# Substitutions in a nanobody against sulfurtransferase TusB

The target is sulfurtransferase TusB from unclassified Gammaproteobacteria.

Target sequence: MTLHIITRSDTQSQSIHHCLSFIGENDILLFIEDGTYCILNNALSKQMHDKNIQCYYLQADLVARGLTTTNNTKVVDYRAFVTLTENHHPSQTWG

Starting nanobody, numbered sequentially along the chain: DVQLQASGGGSVQAGGSLRLSCVASQNISYFILMGWYRQVPGSQRERVALILRKGIDYAGSVEGRFTISRDNAKNSIYLQMNNLKPEDSAVYYCRALARGVYWGQGTQVTVSS

Predicted structure:
């Protein structure tokens, strides 16, 4: 079970698309920094939902960018983020 | 690939101080987090202190006594350990999250009563 961390938006980089081609069953996807802009891409959201991928967004980076969430959006604070990096090995960063 | 070089361990009496250093082989300004973990024989590694871009996290057992800091110009983090206790004796490991997870080799800290 791997934690995949996306740091760039879908308009800045192909990183999210490359990650989705490698992501495995029971892996977790976490958006931080400019990666949180991926929340605005409905096609990506549908793709991740259709693949049953667990996706999380770092709260501090959403707030810093003025991004809003829905009830279906999983948001983590810094403490939860640290715990994810400890419990899901190997962790990998895309961006 | 990232290499982490930890140093500064040693033996001290209870109440003493030590300063650990961890030097990275690459520019740490791009790292998502760095920090210190420790392990005593027979136990799992436990978190001691982490530094992120927007904050610092300490284990409750060391808060107020240990201080983590970062010097981006030297690609280094430090752990200032004050008022050391025998239960702080462990091998201390530097950890970084960058493109992946990287560990340094440990440095032994021994605190005698």
């Amino acid at each position: 079970m791997t934690l995949h961390i996306i740091t760039r938006s879908d308009t800045q980089s192909q990183s999210i698309h490359h990650c989705l081609s490698f992501i495995g069953e029971n892996d977790i996807l976490l958006f931080i920094e400019d990666g949180t802009y991926c929340i605005l891409n409905n096609a990506l959201s549908k793709q991740m939902h259709d693949k049953n991928i667990q996706c999380y967004y770092l709260q501090a980076d959403l707030v810093a960018r003025g991004l809003t969430t829905t009830n279906n959006t999983k948001v983590v604070d810094y403490r939860a983020f640290v715990t994810l990096t400890e419990n899901h090995h190997p962790s990998q960063t895309w961006g | 690939d990232v290499q982490l070089q930890a140093s500064g361990g040693g033996s001290v009496q209870a109440g003493g101080s030590l300063r650990l250093s961890c030097v990275a082989s690459q520019n740490i300004s791009y790292f998502i987090l760095m920090g210190w973990y420790r392990q005593v024989p027979g136990s799992q590694r436990e978190r001691v202190a982490l530094i992120l871009r927007k904050g610092i996290d300490y284990a409750g057992s060391v808060e107020g006594r240990f201080t983590i800091s970062r010097d981006n110009a030297k690609n280094s983090i430090y752990l200032q350990m004050n008022n050391l206790k025998p239960e702080d004796s462990a091998v201390y490991y530097c950890r970084a999250l960058a493109r992946g997870v990287y560990w340094g080799q440990g440095t032994q800290v021994t605190v005698s009563s």

All structures and outcomes here are computed predictions, not laboratory measurements.

## L50F

The first design replaces L50, a residue in the nanobody's CDR2 that rests against the target's V82, with phenylalanine. Computed binding goes up, and this design becomes the incumbent, the best so far and the base for the next substitution.

F50 lies against the same valine. Elsewhere, the binder's Y58 gains a backbone hydrogen bond to target R79, while its L97 loses contact with target T85. A small shift in how the nanobody sits may matter as much as the ring itself.

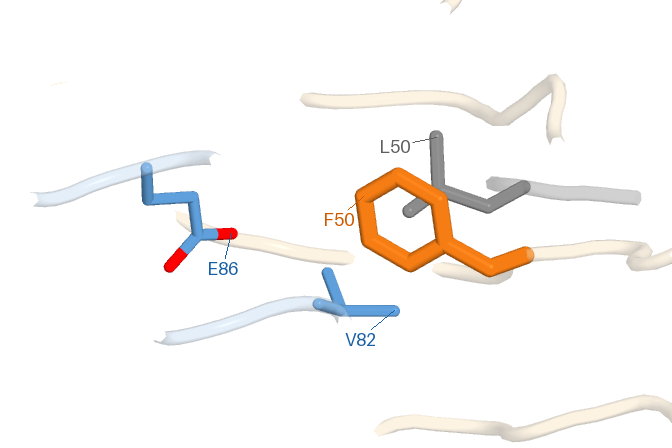
L50F near target V82 and E86, with the old side chain in gray, the new one in orange and target residues in blue. These views use one predicted model apiece and draw its polar contacts as dashes; the description keeps to bonds found in a majority of the models.

## R95S

In CDR3, R95 lies against the target's T85 and hydrogen-bonds to both its side chain and its backbone. With serine in its place, the nanobody is predicted to bind much more weakly.

S95 makes no lasting contact with the target. The binder's R47 also loses its salt bridge to target E86, though it gains contact with target R79. Serine can form hydrogen bonds, but it is probably too short to deliver them here. R95 stays.

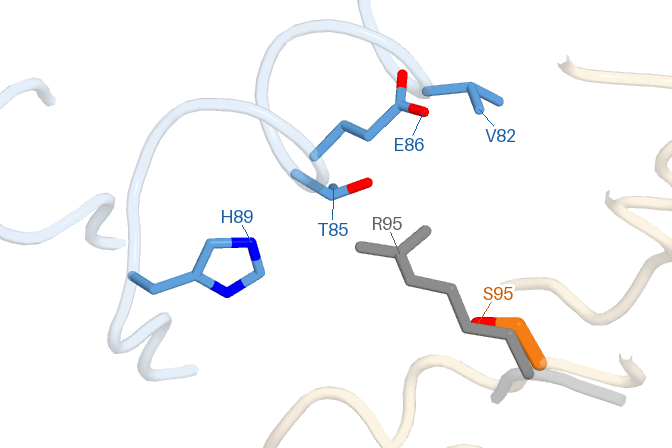
R95S with target V82, T85, E86 and H89.

## Y58I

Y58 in CDR2, which makes a backbone hydrogen bond to the target's R79, becomes isoleucine. Computed binding is essentially unchanged, so the incumbent stands.

I58 makes the same bond. Every residue has a backbone, so an interaction of this kind can survive a very different side chain, and the tyrosine ring seems to add little.

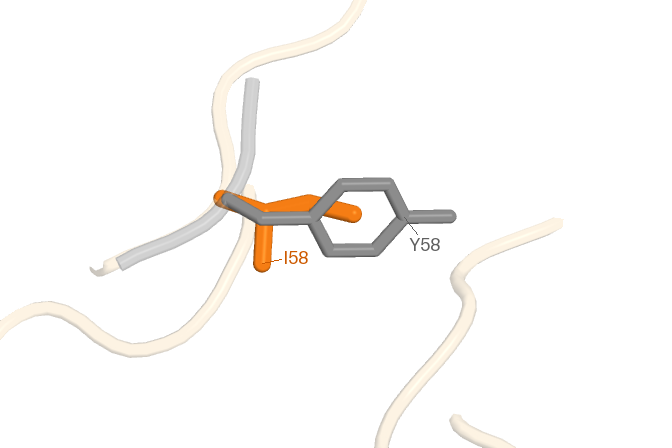
Y58I, with no target residue close enough to be drawn.

## L97S

The CDR3 residue L97 sits against the target's F81. Changing it to serine is predicted to diminish binding, and the leucine is kept.

S97 only grazes target T85, and the binder's neighboring A98 and R99 lose their backbone hydrogen bonds to target T93. The binder's I32 trades target I32 for target I5, its L33 meets target V82, and its K54 comes near the like-charged target R65. Removing a hydrophobic anchor seems to loosen CDR3 and disturb the surrounding fit.

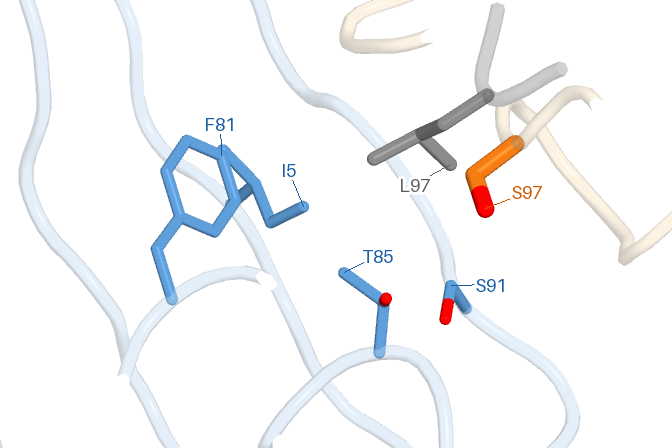
L97S with target I5, F81, T85 and S91.

## R95I

This design puts isoleucine in place of the binder's R95, the hydrogen-bonding partner of target T85. Computed binding falls steeply, and the incumbent remains.

The prediction cannot place this variant on the target with confidence, so its contacts are unknown. Isoleucine lacks both arginine's reach and its hydrogen-bond donors, which is a plausible but unconfirmed cause.

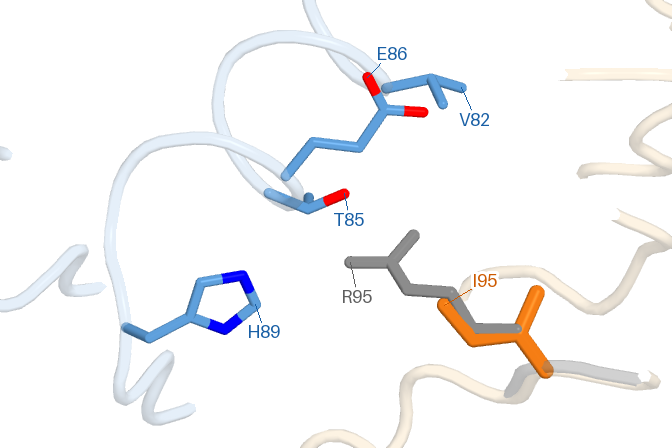
R95I, laid onto the earlier design's pose, with target V82, T85, E86 and H89.

## L97F

Phenylalanine now replaces the binder's L97, which contacts target F81. The design is predicted to bind more weakly and is set aside.

F97 meets target I5, T85 and S91 instead of F81. The binder's R95 no longer lies snugly against target T85, and its R99 loses the backbone bond to target T93. The ring finds new neighbors, but apparently at a cost to the rest of the loop. Together with the serine result, this suggests a site suited to a medium-sized hydrophobic side chain.

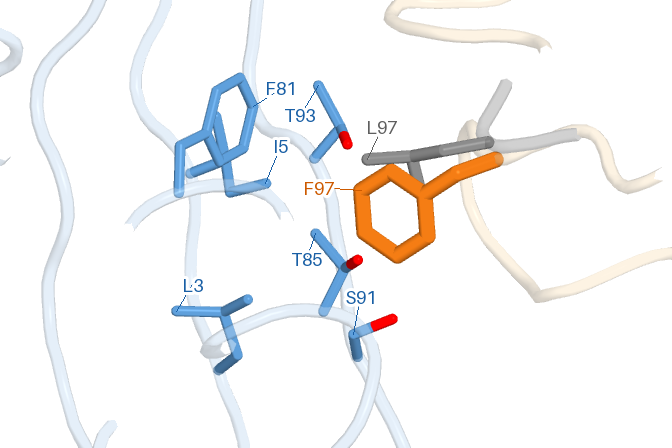
L97F with target L3, I5, F81, T85, S91 and T93.

## D57N

D57 in CDR2 lies against the target's R79 and forms a salt bridge with it. Substituting asparagine sends computed binding down, so D57 stays.

N57 still hydrogen-bonds to the arginine, and the binder's L97 picks up target I5, but the salt bridge is gone. Because asparagine is nearly the same shape as aspartate, the missing negative charge is the likeliest explanation.

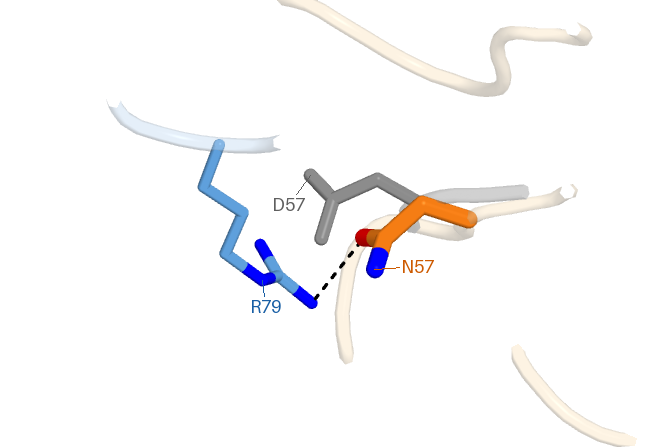
D57N with target R79.

## G55S

G55 in CDR2 only brushes the target's Y78. Serine at this position is predicted to boost binding, and the design becomes the incumbent, carrying F50 and S55.

S55 settles against that tyrosine. The binder's R53 gains a salt bridge to target D61 and a hydrogen bond to target Y78, and its L33 reaches target V82. In exchange, the binder loses hydrogen bonds from R47 to target T83, from the K54 backbone to target Y78, and from the Y58 backbone to target R79. Serine adds a little surface and is less flexible than glycine, so it may steady the loop in a better-fitting arrangement.

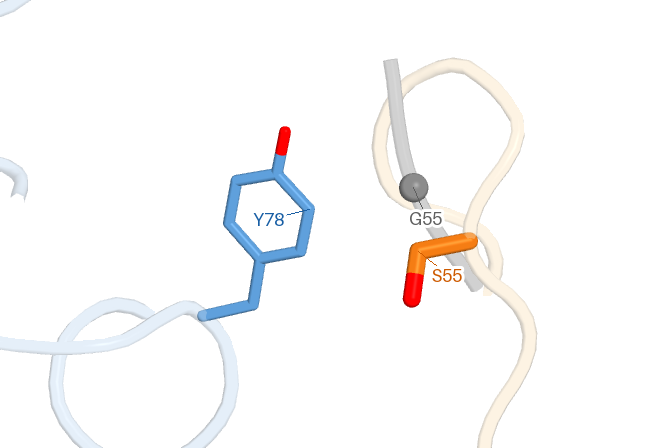
G55S with target Y78.

## F50V

The binder's F50, resting against target V82, is swapped for valine. Computed binding holds about level, and the incumbent keeps its phenylalanine.

V50 still reaches target V82, and the binder's R47 recovers its hydrogen bond to target T83. Since a much smaller side chain does about as well, neither bulk nor an aromatic ring appears to be required here.

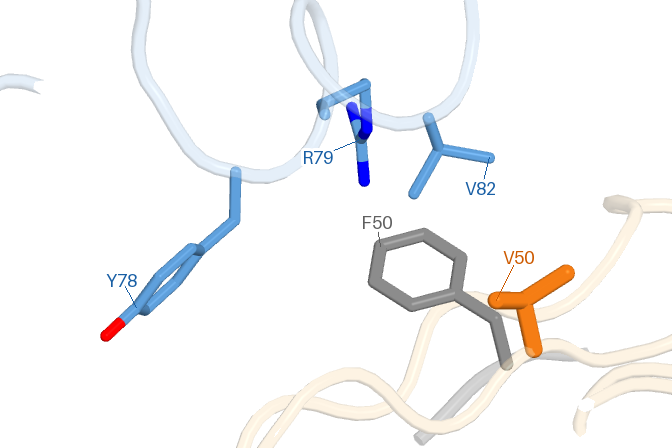
F50V with target Y78, R79 and V82.

## L52F

L52 in CDR2 nestles against the target's aromatic Y78 and F81. With phenylalanine there, the nanobody is predicted to bind more weakly, and the substitution is dropped.

F52 keeps both neighbors and adds target L58, but the adjacent binder residue R53 loses its hydrogen bond to target Y78. The larger side chain may crowd a spot that leucine already fills well.

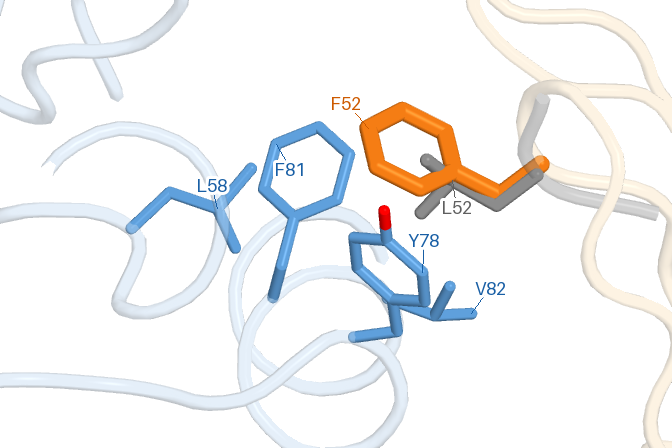
L52F with target L58, Y78, F81 and V82.

## L33I

In CDR1, L33 touches the target's V82, and this design changes it to isoleucine. Computed binding goes up, making a new incumbent with I33, F50 and S55.

I33 keeps target V82 and also contacts target F81. Leucine and isoleucine have the same atoms, but isoleucine branches closer to the backbone. That shape probably matches this hydrophobic stretch of helix better without adding any bulk.

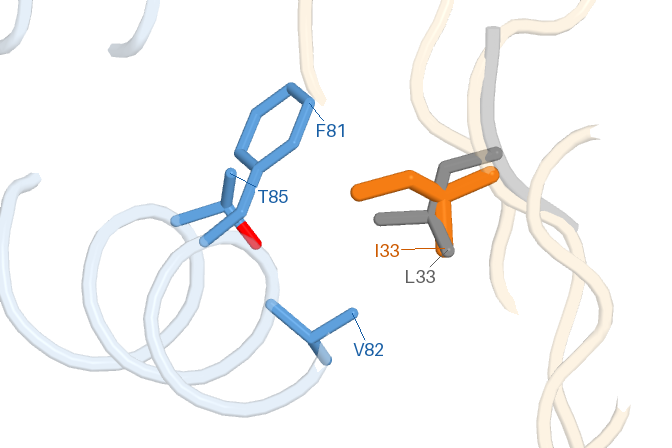
L33I with target F81, V82 and T85.

## R53S

R53 in CDR2 forms a salt bridge with the target's D61 and a hydrogen bond with its Y78. Trimming it to serine leaves computed binding about where it was, and R53 is retained.

S53 makes only glancing contact with target Y78, so both polar interactions disappear at no clear cost. They may be worth little overall, since a long, charged side chain gives up water and flexibility to form them.

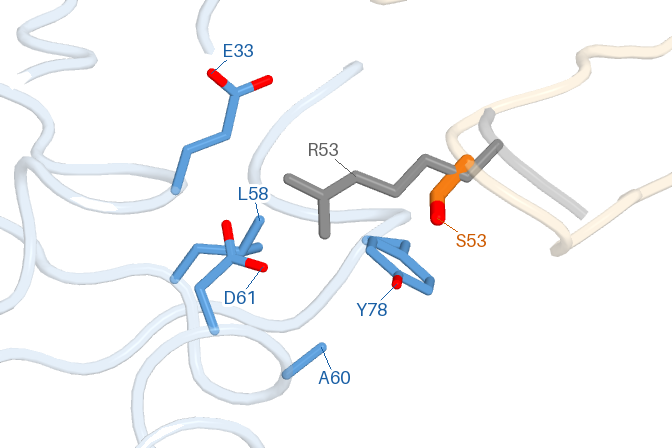
R53S with target E33, L58, A60, D61 and Y78.

## R95H

Histidine takes the place of the binder's R95, which lies along target T85 and bonds to its side chain and backbone. This is predicted to diminish binding, so arginine stays.

H95 keeps a hydrogen bond to the threonine but loses the backbone bond and the close fit. Elsewhere, the binder's R47 bonds to target T83 and moves away from target R79, its F50 meets target R79, and its V101 meets target T85. These changes evidently do not compensate. The drop is milder than those seen with serine and isoleucine, consistent with histidine doing part of arginine's job.

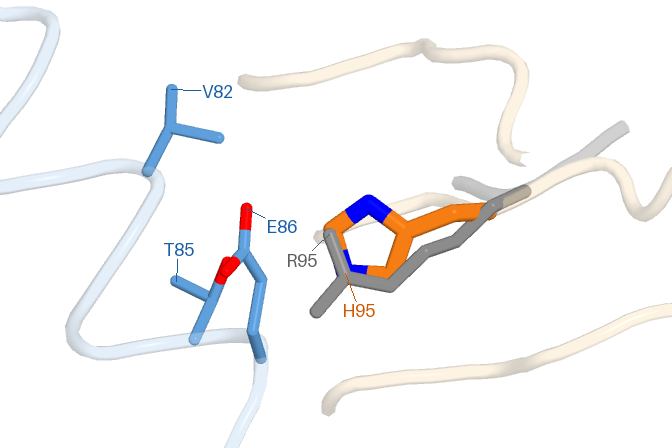
R95H with target V82, T85 and E86.

## F50L

This design returns the binder's F50, in contact with target V82, to the original leucine, now alongside I33 and S55. Computed binding drops sharply, and F50 is kept.

L50 still touches target V82, but the binder's D57 loses its salt bridge to target R79, a loss that also accompanied weaker predicted binding in D57N. Size alone cannot be the cause, because valine was tolerated. Leucine's particular shape may shift CDR2, though the contacts do not show how.

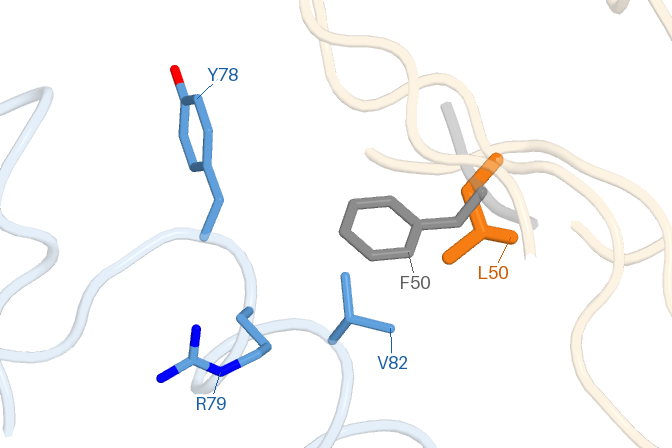
F50L with target Y78, R79 and V82.

## R53I

The binder's R53, partner to target D61 and Y78, becomes isoleucine. The design is predicted to bind more weakly, leaving the incumbent in place.

I53 finds no consistent partner on the target. Serine gave up the same polar interactions without a clear penalty, so their loss is not a sufficient explanation. More likely, a branched hydrophobic side chain suits this loop position, near the target's acidic residues, less well than a polar one.

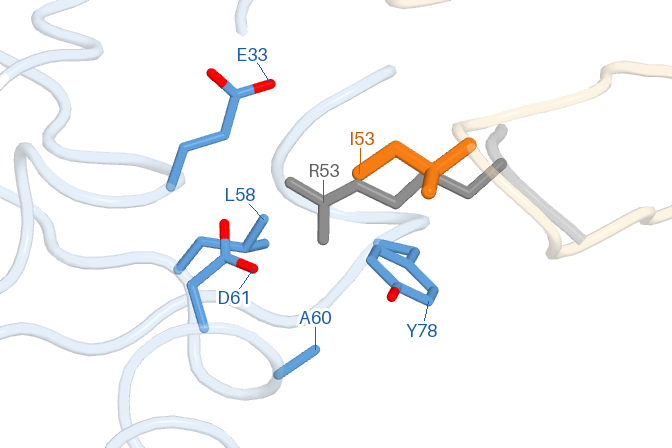
R53I with target E33, L58, A60, D61 and Y78.

## R99H

R99 in CDR3 pairs its backbone with that of the target's T93 through a hydrogen bond. Histidine here makes no appreciable difference to computed binding, and the incumbent carries on.

H99 preserves the bond. The target's T93 lies in a strand, and pairing with it seems to depend on where the loop's backbone sits more than on this side chain.

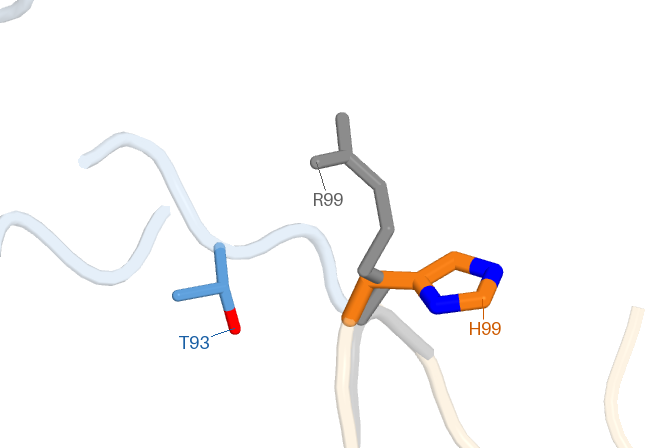
R99H with target T93.

## L52W

Tryptophan replaces the binder's L52, which lies against target Y78 and F81. Computed binding goes down by a large margin, and leucine stays.

Like phenylalanine, W52 adds target L58 while the binder's R53 loses its bond to target Y78. The binder's F50 now touches target Y78, its D57 presses against target R79, and its R47 moves away from that arginine. The penalty grows from phenylalanine to tryptophan, which points to crowding despite the added contacts.

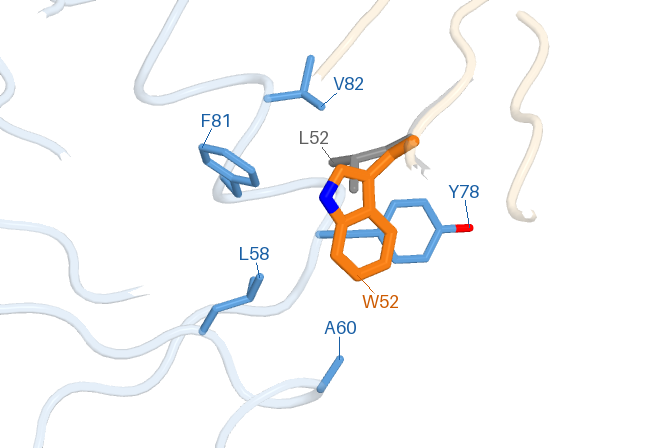
L52W with target L58, A60, Y78, F81 and V82.

## V101I

V101 in CDR3 lightly brushes the target's T85 and S91. Lengthened to isoleucine, it gives a design predicted to bind about as tightly as the incumbent, which is retained.

I101 makes firmer contact with target S91. An extra methyl group against a small polar residue probably buries too little hydrophobic surface to matter.

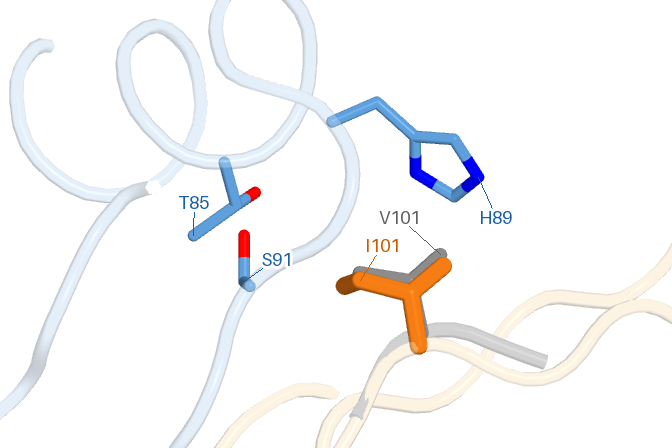
V101I with target T85, H89 and S91.

## A98L

A98 in CDR3 makes a backbone hydrogen bond to the target's T93. With leucine in its place, computed binding barely moves, and the incumbent is unchanged.

L98 keeps the bond and adds no new contact. Its side chain probably points away from the target, where extra size brings nothing.

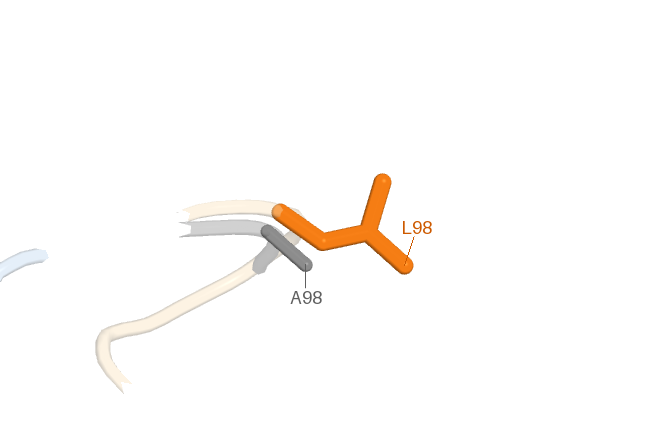
A98L, with no target residue close enough to be drawn.

## The best design

The best design combines L33I, F50 from L50F, and S55 from G55S. It is predicted to bind far more tightly than the starting nanobody, and its interface is modelled with confidence.

Final sequence: DVQLQASGGGSVQAGGSLRLSCVASQNISYFIIMGWYRQVPGSQRERVAFILRKSIDYAGSVEGRFTISRDNAKNSIYLQMNNLKPEDSAVYYCRALARGVYWGQGTQVTVSS

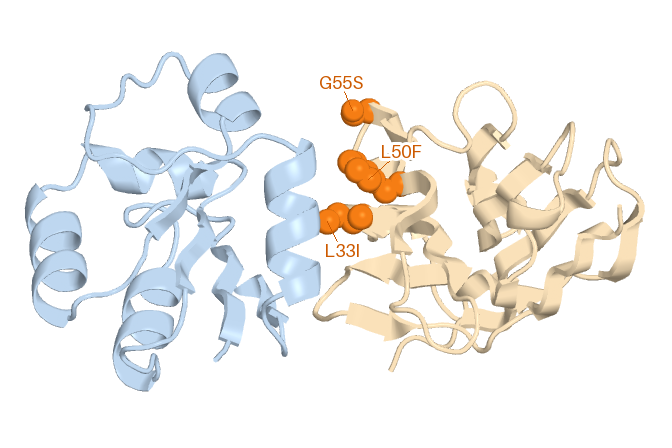
The whole final complex, with the target in pale blue, the binder in pale orange and the side chains that differ from the start as orange spheres.

## What this target wants

The predictions favor a close hydrophobic fit over the target's helical Y78, F81 and V82. The binder covers them with I32, I33, F50, L52 and L97, the last of which also reaches target I5. Shape counts for more than size: isoleucine beats leucine at 33, and phenylalanine or valine serves at 50, where leucine fares poorly. Leucine is the best residue tried at 52 and 97, and a small serine at 55 improves on glycine beside target Y78.

Around that patch, they favor specific polar partners. The binder needs a long hydrogen-bond donor, R95, for target T85, and a negative charge, D57, for target R79. Its framework residues Y37 and R47 engage target E86, although neither was substituted. Binder position 53 accepts either arginine or serine. Positions 98 and 99 hold target T93 through their backbones and tolerate the side-chain changes tried, as do 58 and 101.

The changes to avoid, by these predictions, are aromatic rings at binder positions 52 and 97, serine at 97, leucine at 50, isoleucine at 53, neutralizing D57 and replacing R95.